Sequence changes in a minibinder against a Hymenobacter SmpA/OmlA domain protein

The target is a lipoprotein SmpA/OmlA domain-containing protein from Hymenobacter.

Target sequence: MVTVNGKSKEPLTVQQLESQLGRPDSISKTTFECAGELETINGPSSRAWYYGQTMYEVNENREILSSFEVTSGKFQGKVGKLTLNRNTTLADVRRFYPVSAKPAKVLYEGRSVEMMSVPLYDKGKRMDDSLDLLFRNGRLQEVIFGSPC

Starting binder sequence: MSRVERAREMARRFFRNPGSPEARERFEQLLKRARRYYRDGEYDVAAALLEAFLEILSSRSAEFSPVFSDRDIARVLRLYLKARQAQ

Here is the predicted structure of the unmutated complex.
């Protein structure tokens, strides 16, 4: 189970989200390229609402957290016993999730950008979705909820 | 030439001149193509395309310096991880 600021991830209304976080800093100009969690077959496509680098998927009056940054200190997460905050390292993730420890990595402009994937389970069953963790120079930057396109 | 090898060559052709004004459009086209391969279950082809881009980016990072952000890199890394895991 994944929590963000101590709460399970679940859909909110736009009103609920705005009452908690205020208006977004920006809204994406284009819709999602792949189907979001809130999209339906015949319904409108989702857009992204940004609070800093934290992103919510919005579709009509519904919102769900899509990714969150850990660098400001405004957001932190937990997956199992692993805390996900600005101090979390690749080694921390490997300690709790050794099977999923092989990251994808690129060196770019003198910094290491890496991504690790943590499997998610629901009642003991492996989900299609994973939790993707973006690191910069070994420190966690962003936690991304994923579904395959 | 195999489909995997053709995908690698596409990445090399698209980014032979990384400073060109077309670089952003070619990046979006590369991602769109990789997503299509992934959606169609061609995970080895998707992974090869994205890996070739990452290799080019890493080896020539100074030439890409103002073109791509960490967020652009994350989009590639995320799909690459998914394709690699699905193989």

All structures and binding effects here are model predictions, and experiments might show something different.

Design 1. The starting binder receives Phe64Tyr in helix 4 and Asp70Ile in helix 5. Phe64 makes a backbone hydrogen bond to target Tyr108, and Asp70 forms salt bridges with target Arg111 and Arg136. The design scores above the start and becomes the template for further changes. Tyr64 keeps the backbone bond, while Ile70 packs against target Val113, Leu134 and Arg136. Nonpolar packing may be worth more here than the salt bridges, although the two changes are not separated.

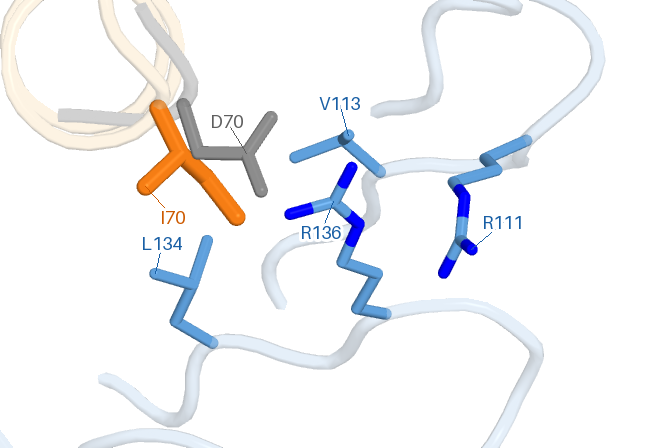
Asp70Ile near target Arg111, Val113, Leu134 and Arg136, with the old side chain gray, the new one orange and target residues blue. Throughout, dashed lines are the polar contacts of just the one model drawn; the discussion ignores those that don't recur across predictions.

Design 2. Phe68Met is paired with Arg78Lys. Phe68, in a loop, bonds through its backbone to target Tyr108. Arg78, in helix 5, lies against target Met115 and Ile144, forms a salt bridge with Asp132 and hydrogen-bonds to the Gly146 backbone. Predicted binding is worse. Met68 keeps its bond and Lys78 its packing and salt bridge, but the Gly146 bond and some neighboring Tyr108 contacts disappear. Lysine may lack the reach to serve both polar partners.

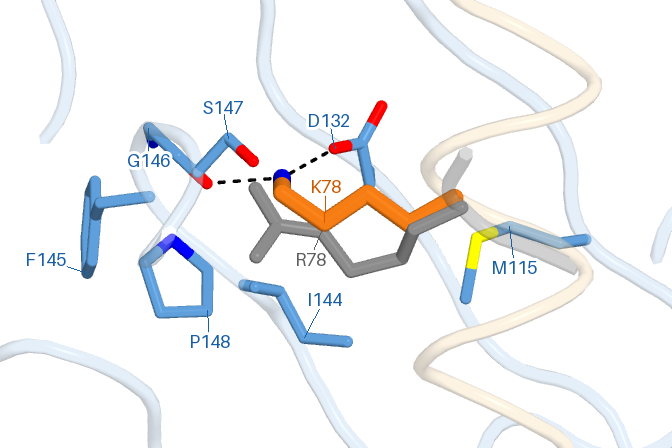
Arg78Lys beside target Met115, Asp132, Ile144 and Gly146.

Design 3. Ser58Leu replaces a helix 3 serine that hydrogen-bonds to the backbone of target Leu107. The design scores far below the template, and no reliable binding pose emerges. Leucine cannot make that side-chain bond and probably crowds the target strand.

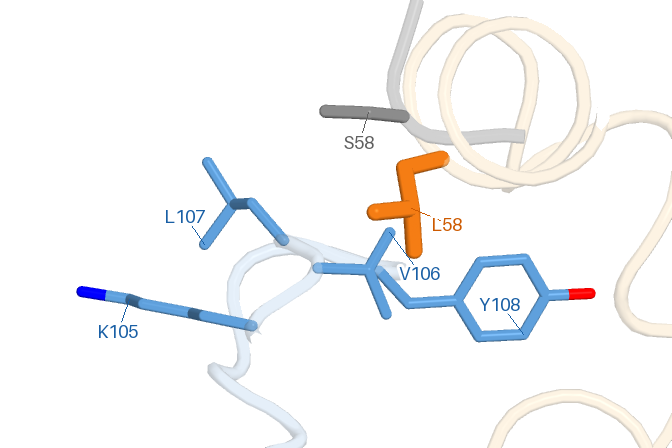
Ser58Leu overlaid on the template pose, with target Val106, Leu107 and Tyr108.

Design 4. Ser61Ala accompanies Arg78Glu. Ser61, in helix 4, touches target Tyr108 and bonds to the Glu109 backbone, while Arg78 pairs with target Asp132. The changes are expected to hurt considerably. Ala61 retains the packing without the hydrogen bond, and Glu78 puts a negative charge beside Asp132. Repulsion in place of a salt bridge is a likely contributor.

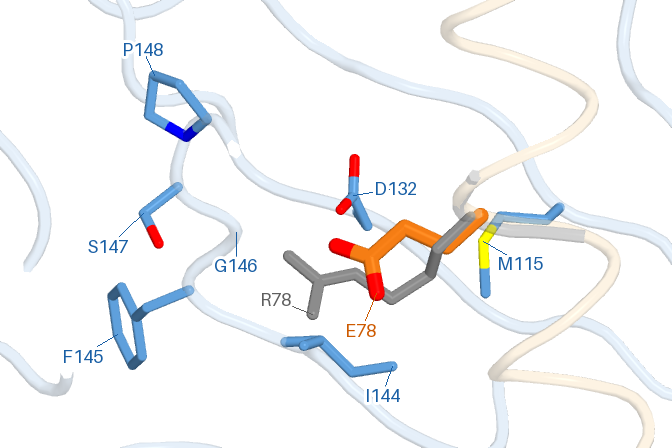
Arg78Glu beside target Met115, Asp132 and Ile144.

Design 5. The changes are Leu54Ala in helix 3 and Arg71Lys in helix 5, where the old residues rest on target Val106 and Tyr50, respectively. The result falls far below the template. Lys71 gains hydrogen bonds to target Gln53 and a salt bridge with Glu142, but Ala54 hardly reaches Val106, and binder Leu57 leaves target Tyr108. Looser packing of helix 3 may outweigh the polar gains.

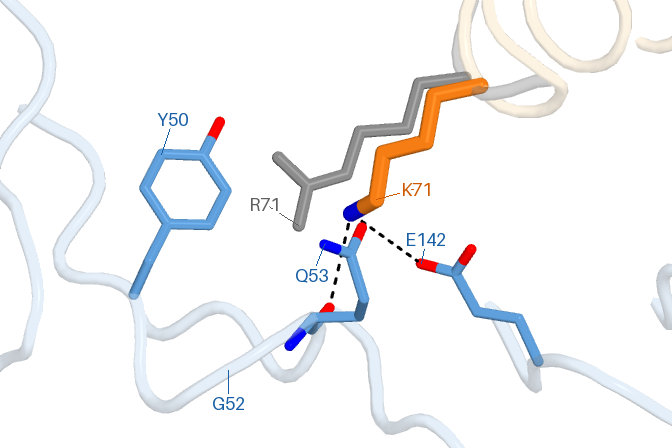
Arg71Lys among target Tyr50, Gln53 and Glu142.

Design 6. Leu81Asn and Arg84Asp both alter helix 5. Leu81 covers target Ala104, Met115 and Met116, and Arg84 bonds to the backbone of target Lys102. This design is predicted to bind worse. Asn81 hydrogen-bonds to the Ala104 and Met115 backbones but packs less extensively, and Asp84 has no lasting partner. Either loss could be responsible.

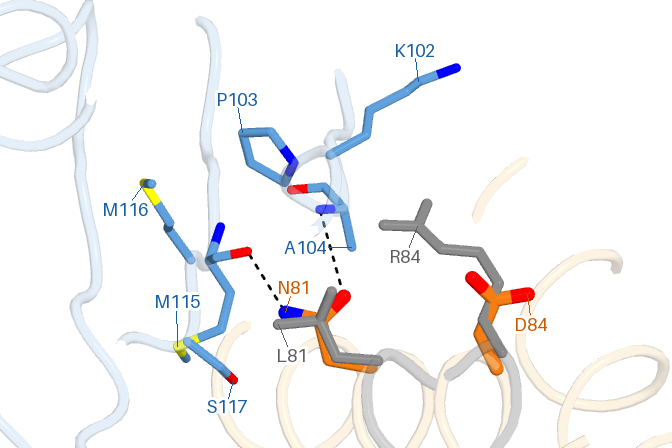
Leu81Asn and Arg84Asp near target Lys102, Ala104, Met115 and Met116.

Design 7. Leu81Trp acts alone on the leucine over target Ala104, Met115 and Met116. It scores below the template. Tryptophan spreads to target Ala101, Pro103 and Ser117 but gives up Met115, which suggests that fit matters more here than size.

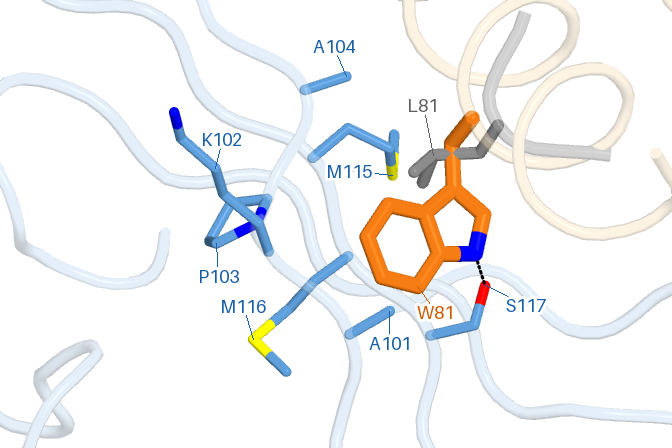
Leu81Trp against target Ala101, Pro103, Ala104, Met115 and Ser117.

Design 8. Phe68Ser and Arg78His replace the loop residue bonded to target Tyr108 and the arginine bridging target Asp132 and Gly146. The pair is expected to hurt. Ser68 only grazes Tyr108, and binder Tyr64 and Ser65 also lose their backbone bonds to it. His78 offers Asp132 a hydrogen bond in place of the salt bridge. The phenyl ring may support the local backbone shape, though either site could explain the decline.

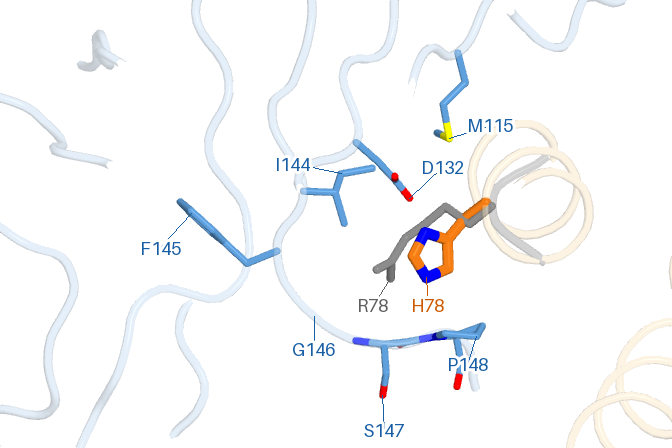
Arg78His beside target Met115, Asp132 and Gly146.

Design 9. Leu54Glu is combined with Phe68Ile, at positions that contact target Val106 and Tyr108, respectively. The design scores far below the template and cannot be placed on the target with confidence. A charge against valine or a branched residue in the loop could each be disruptive.

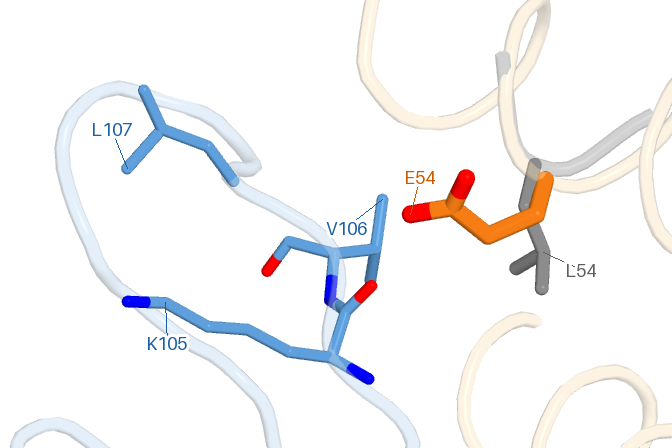
Leu54Glu overlaid on the template pose, with target Lys105, Val106 and Leu107.

Design 10. Leu81Arg changes the helix 5 contact with target Ala104, Met115 and Met116. Binding is predicted to be much worse. Arginine keeps these contacts and adds a hydrogen bond to target Ser117, so the contacts alone do not explain the drop. Partly burying a charge on this largely nonpolar patch may be costly.

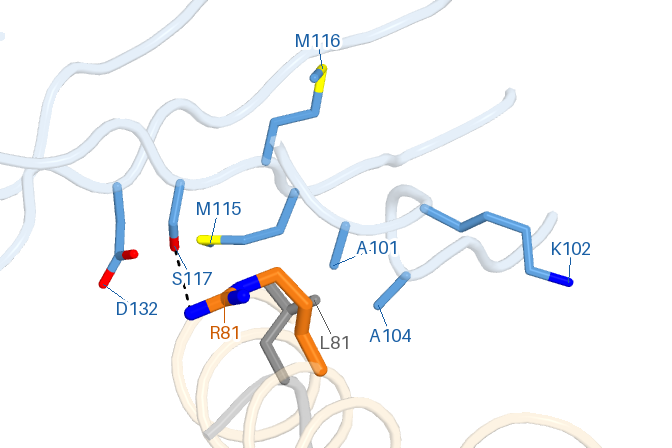
Leu81Arg near target Ala104, Met115, Met116 and Ser117.

Design 11. Arg84Phe replaces the residue near the end of helix 5 that bonds to the target Lys102 backbone. The change is expected to hurt. Phenylalanine finds no stable contact, and nearby binder Gln85 loses target Ala101. As with Asp84, the side chain cannot donate a hydrogen bond, which may loosen the helix end.

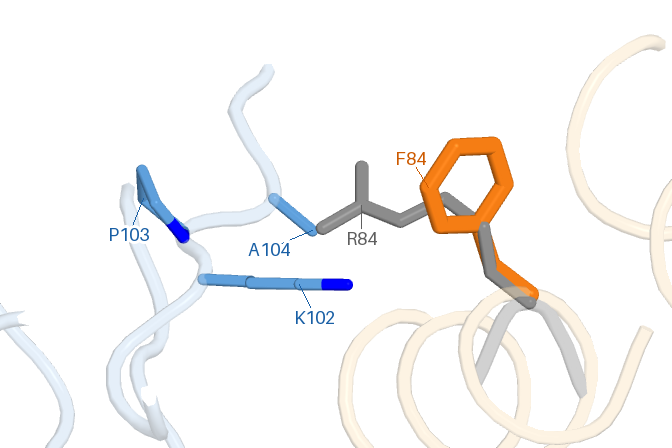
Arg84Phe near target Lys102, Pro103 and Ala104.

Design 12. Ser65Thr comes with Ile73Thr. Ser65, in helix 4, makes a backbone bond to target Tyr108 and touches Tyr108 and Glu109, while Ile73, in helix 5, packs against target Tyr108 and Val113. The design ends up far below the template, without a dependable pose. Threonine may be too small and polar at 73, or its branch may be awkward at 65.

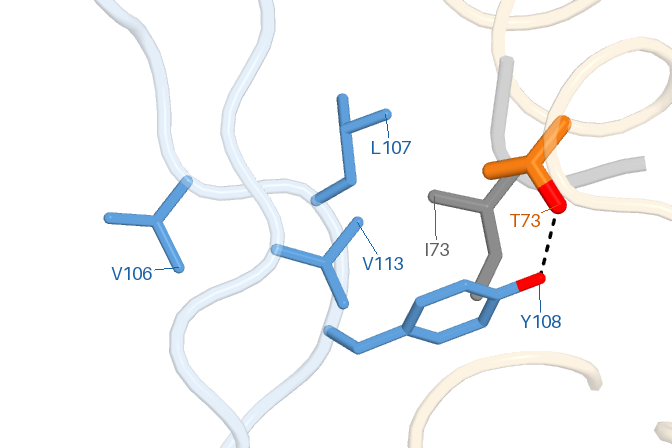
Ile73Thr beside target Val106, Tyr108 and Val113.

Design 13. Ala62Ile alters a helix 4 residue with no regular target contact, and Arg71Met alters the one resting on target Tyr50. The design is predicted to bind worse. Neither new side chain engages the target consistently. Losing the Tyr50 contact or the positive charge near target Glu142 may matter, but an effect of Ile62 cannot be excluded.

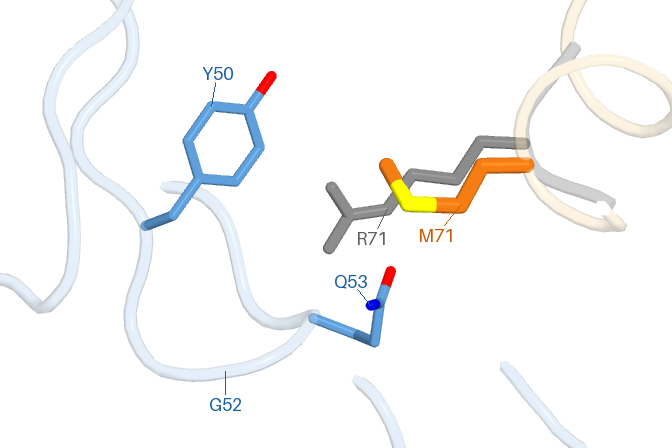
Arg71Met near target Tyr50, Gly52 and Gln53.

Design 14. Lys82Glu and Gln85His lie toward the end of helix 5, where Lys82 brushes target Pro148 and Gln85 packs against target Ala101. Together they score below the template. Glu82 sits near the like charge of target Asp132, and His85 makes only a marginal contact with target Arg126. Repulsion and lost packing are both plausible causes.

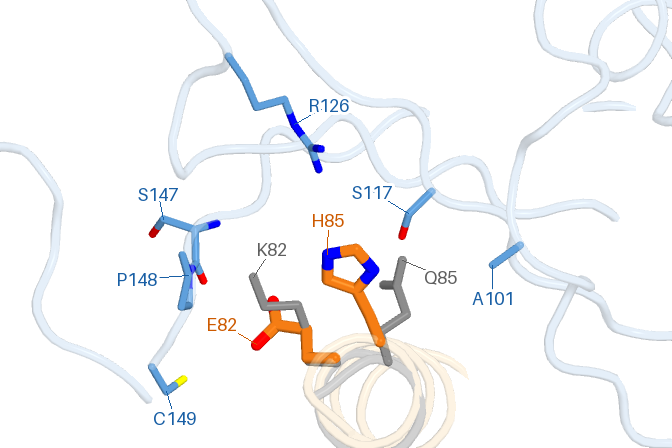
Lys82Glu and Gln85His near target Ala101, Arg126 and Pro148.

Design 15. Ser58Met is paired with Leu77His. Ser58 bonds to the target Leu107 backbone, and Leu77, in mid helix 5, contacts target Ala104, Lys105 and Val113 through Met115. Predicted binding is far worse, and the pose is uncertain. Methionine may repeat the problem of Leu58, while histidine probably suits the mostly nonpolar surface poorly.

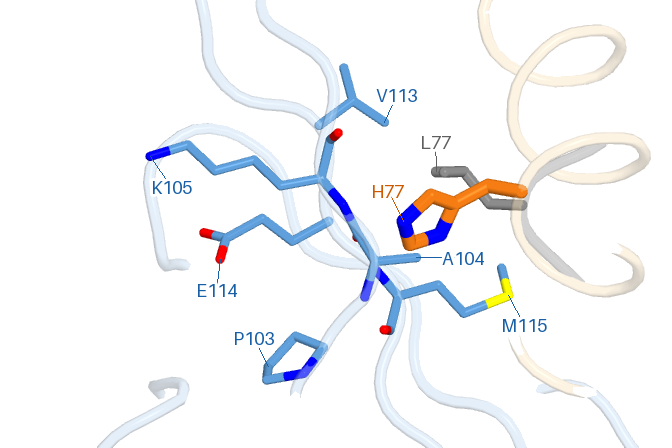
Leu77His overlaid on the template pose, with target Ala104, Val113 and Met115.

Design 16. Leu57Val in helix 3 and Ile73Phe in helix 5 replace residues that both pack against target Tyr108, with Ile73 also touching Val113. The design scores far below the template, and no convincing complex forms. Shortening one side chain while enlarging the other may spoil the fit around the tyrosine.

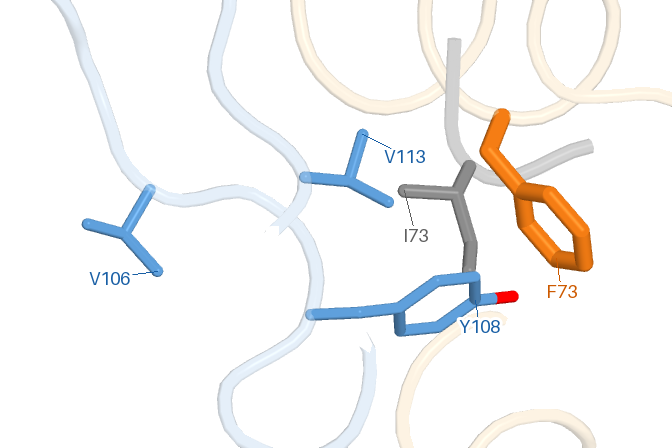
Ile73Phe beside target Val106, Tyr108 and Val113.

Design 17. Ser58Lys and Phe68Val replace residues that hydrogen-bond to target Leu107 and Tyr108, respectively. They are expected to hurt substantially. Val68 preserves its backbone bond, but Lys58 makes only faint contact with target Val106 and Leu107, and binder Tyr64 loses its Tyr108 bond. New bonds from binder Lys82 to target Ser117 and Ser130 evidently do not compensate. The result again suggests little room at 58.

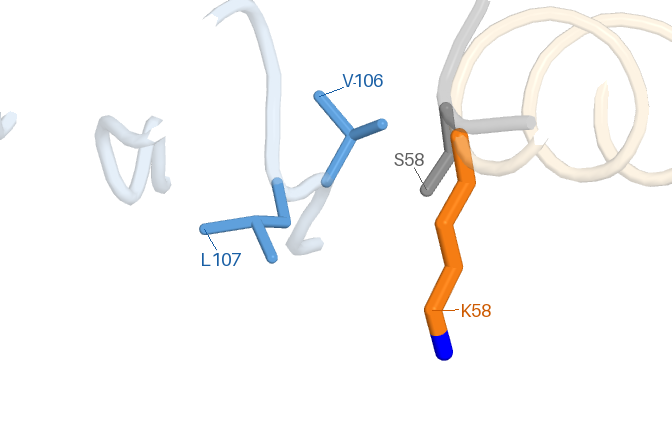
Ser58Lys near target Val106 and Leu107.

Design 18. Ala74Ile enlarges a helix 5 residue that touches target Leu134. It is predicted to bind better and becomes the template. Ile74 reaches target Met115 as well as Leu134, probably filling nonpolar space that alanine leaves open. Binder Ile70, Leu79 and Leu81 also gain packing, although some contacts go, including binder Leu54 with target Val106 and binder Arg35 with target Glu33.

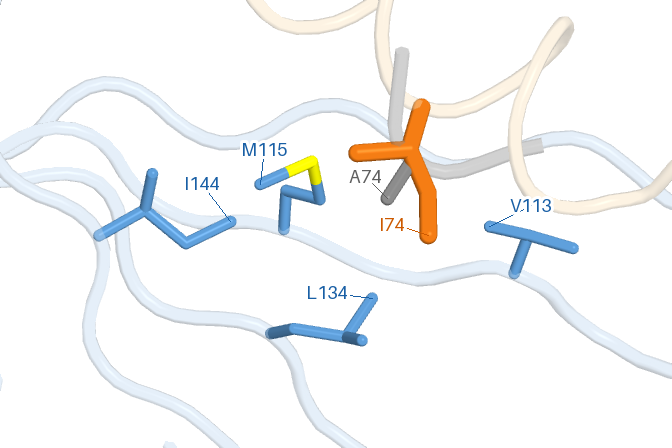
Ala74Ile among target Val113, Met115, Leu134 and Ile144.

Design 19. Ser58Asn and Leu81Asn are made on this template, where Ser58 bonds to the target Leu107 backbone and Leu81 covers target Lys102 through Ala104, Met115 and Ser117. The design scores far below it. Asn58 keeps the bond, but the binder shifts and Asn81 trades its packing for a hydrogen bond to target Asp132. Binder Ile73 and Leu77 both leave target Val113. Extra bulk at 58 and lost packing at 81 may both contribute.

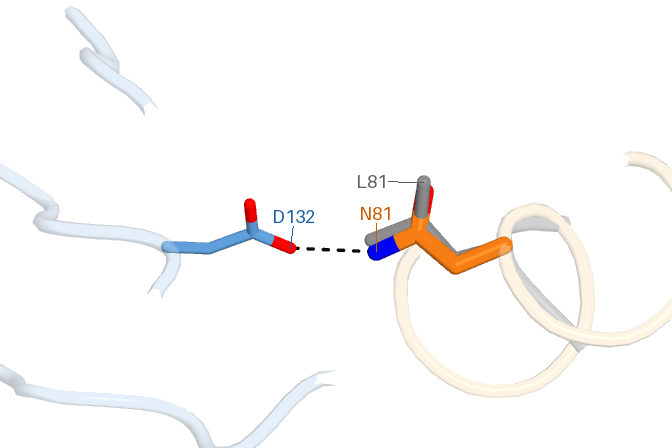
Leu81Asn with target Asp132, the template binder overlaid on the variant's pose.

Design 18 is the best overall. It carries Phe64Tyr, Asp70Ile and Ala74Ile, has a confidently modelled interface and is predicted to bind far better than the start.

Final binder sequence: MSRVERAREMARRFFRNPGSPEARERFEQLLKRARRYYRDGEYDVAAALLEAFLEILSSRSAEYSPVFSIRDIIRVLRLYLKARQAQ

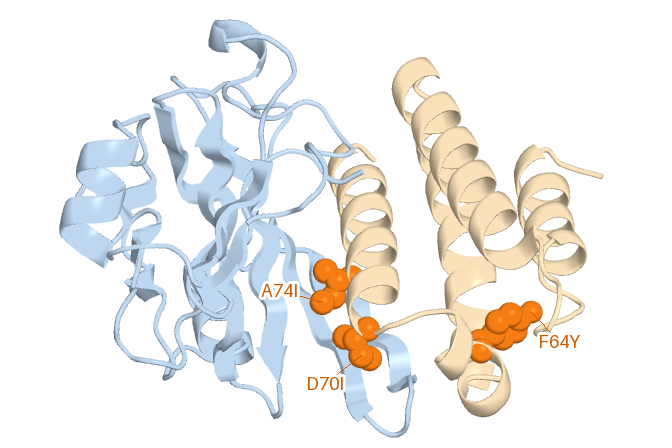
The final complex, with the target pale blue, the binder pale orange and side chains that differ from the start as orange spheres.

Against this target, the predictions favor a closely fitted aliphatic face on binder helix 5. Ile70, Ile73, Ile74, Leu77 and Leu81 cover the target strands around Ala104, Tyr108, Val113, Met115 and Leu134. Added packing is best supported at 74, while at 81 leucine is preferred to aromatic, charged or polar replacements. Target Tyr108 is a second anchor, packed by binder Leu57 and Ser61 and held by backbone bonds from Tyr64, Ser65 and Phe68. Beside it, binder position 58 favors a small serine that bonds to the target Leu107 backbone.

Around this core, the predictions favor positive binder residues: Arg78 for target Asp132 and the nearby backbone, Arg71 for Glu142, and Lys82 for Asp128. Arg84 is also preferred to phenylalanine. The changes to avoid are larger residues at 58, acidic residues near target Asp132, and polar or charged groups in place of the nonpolar packing. Many of these preferences come from paired changes, so the evidence is most direct at binder positions 58, 74, 81 and 84.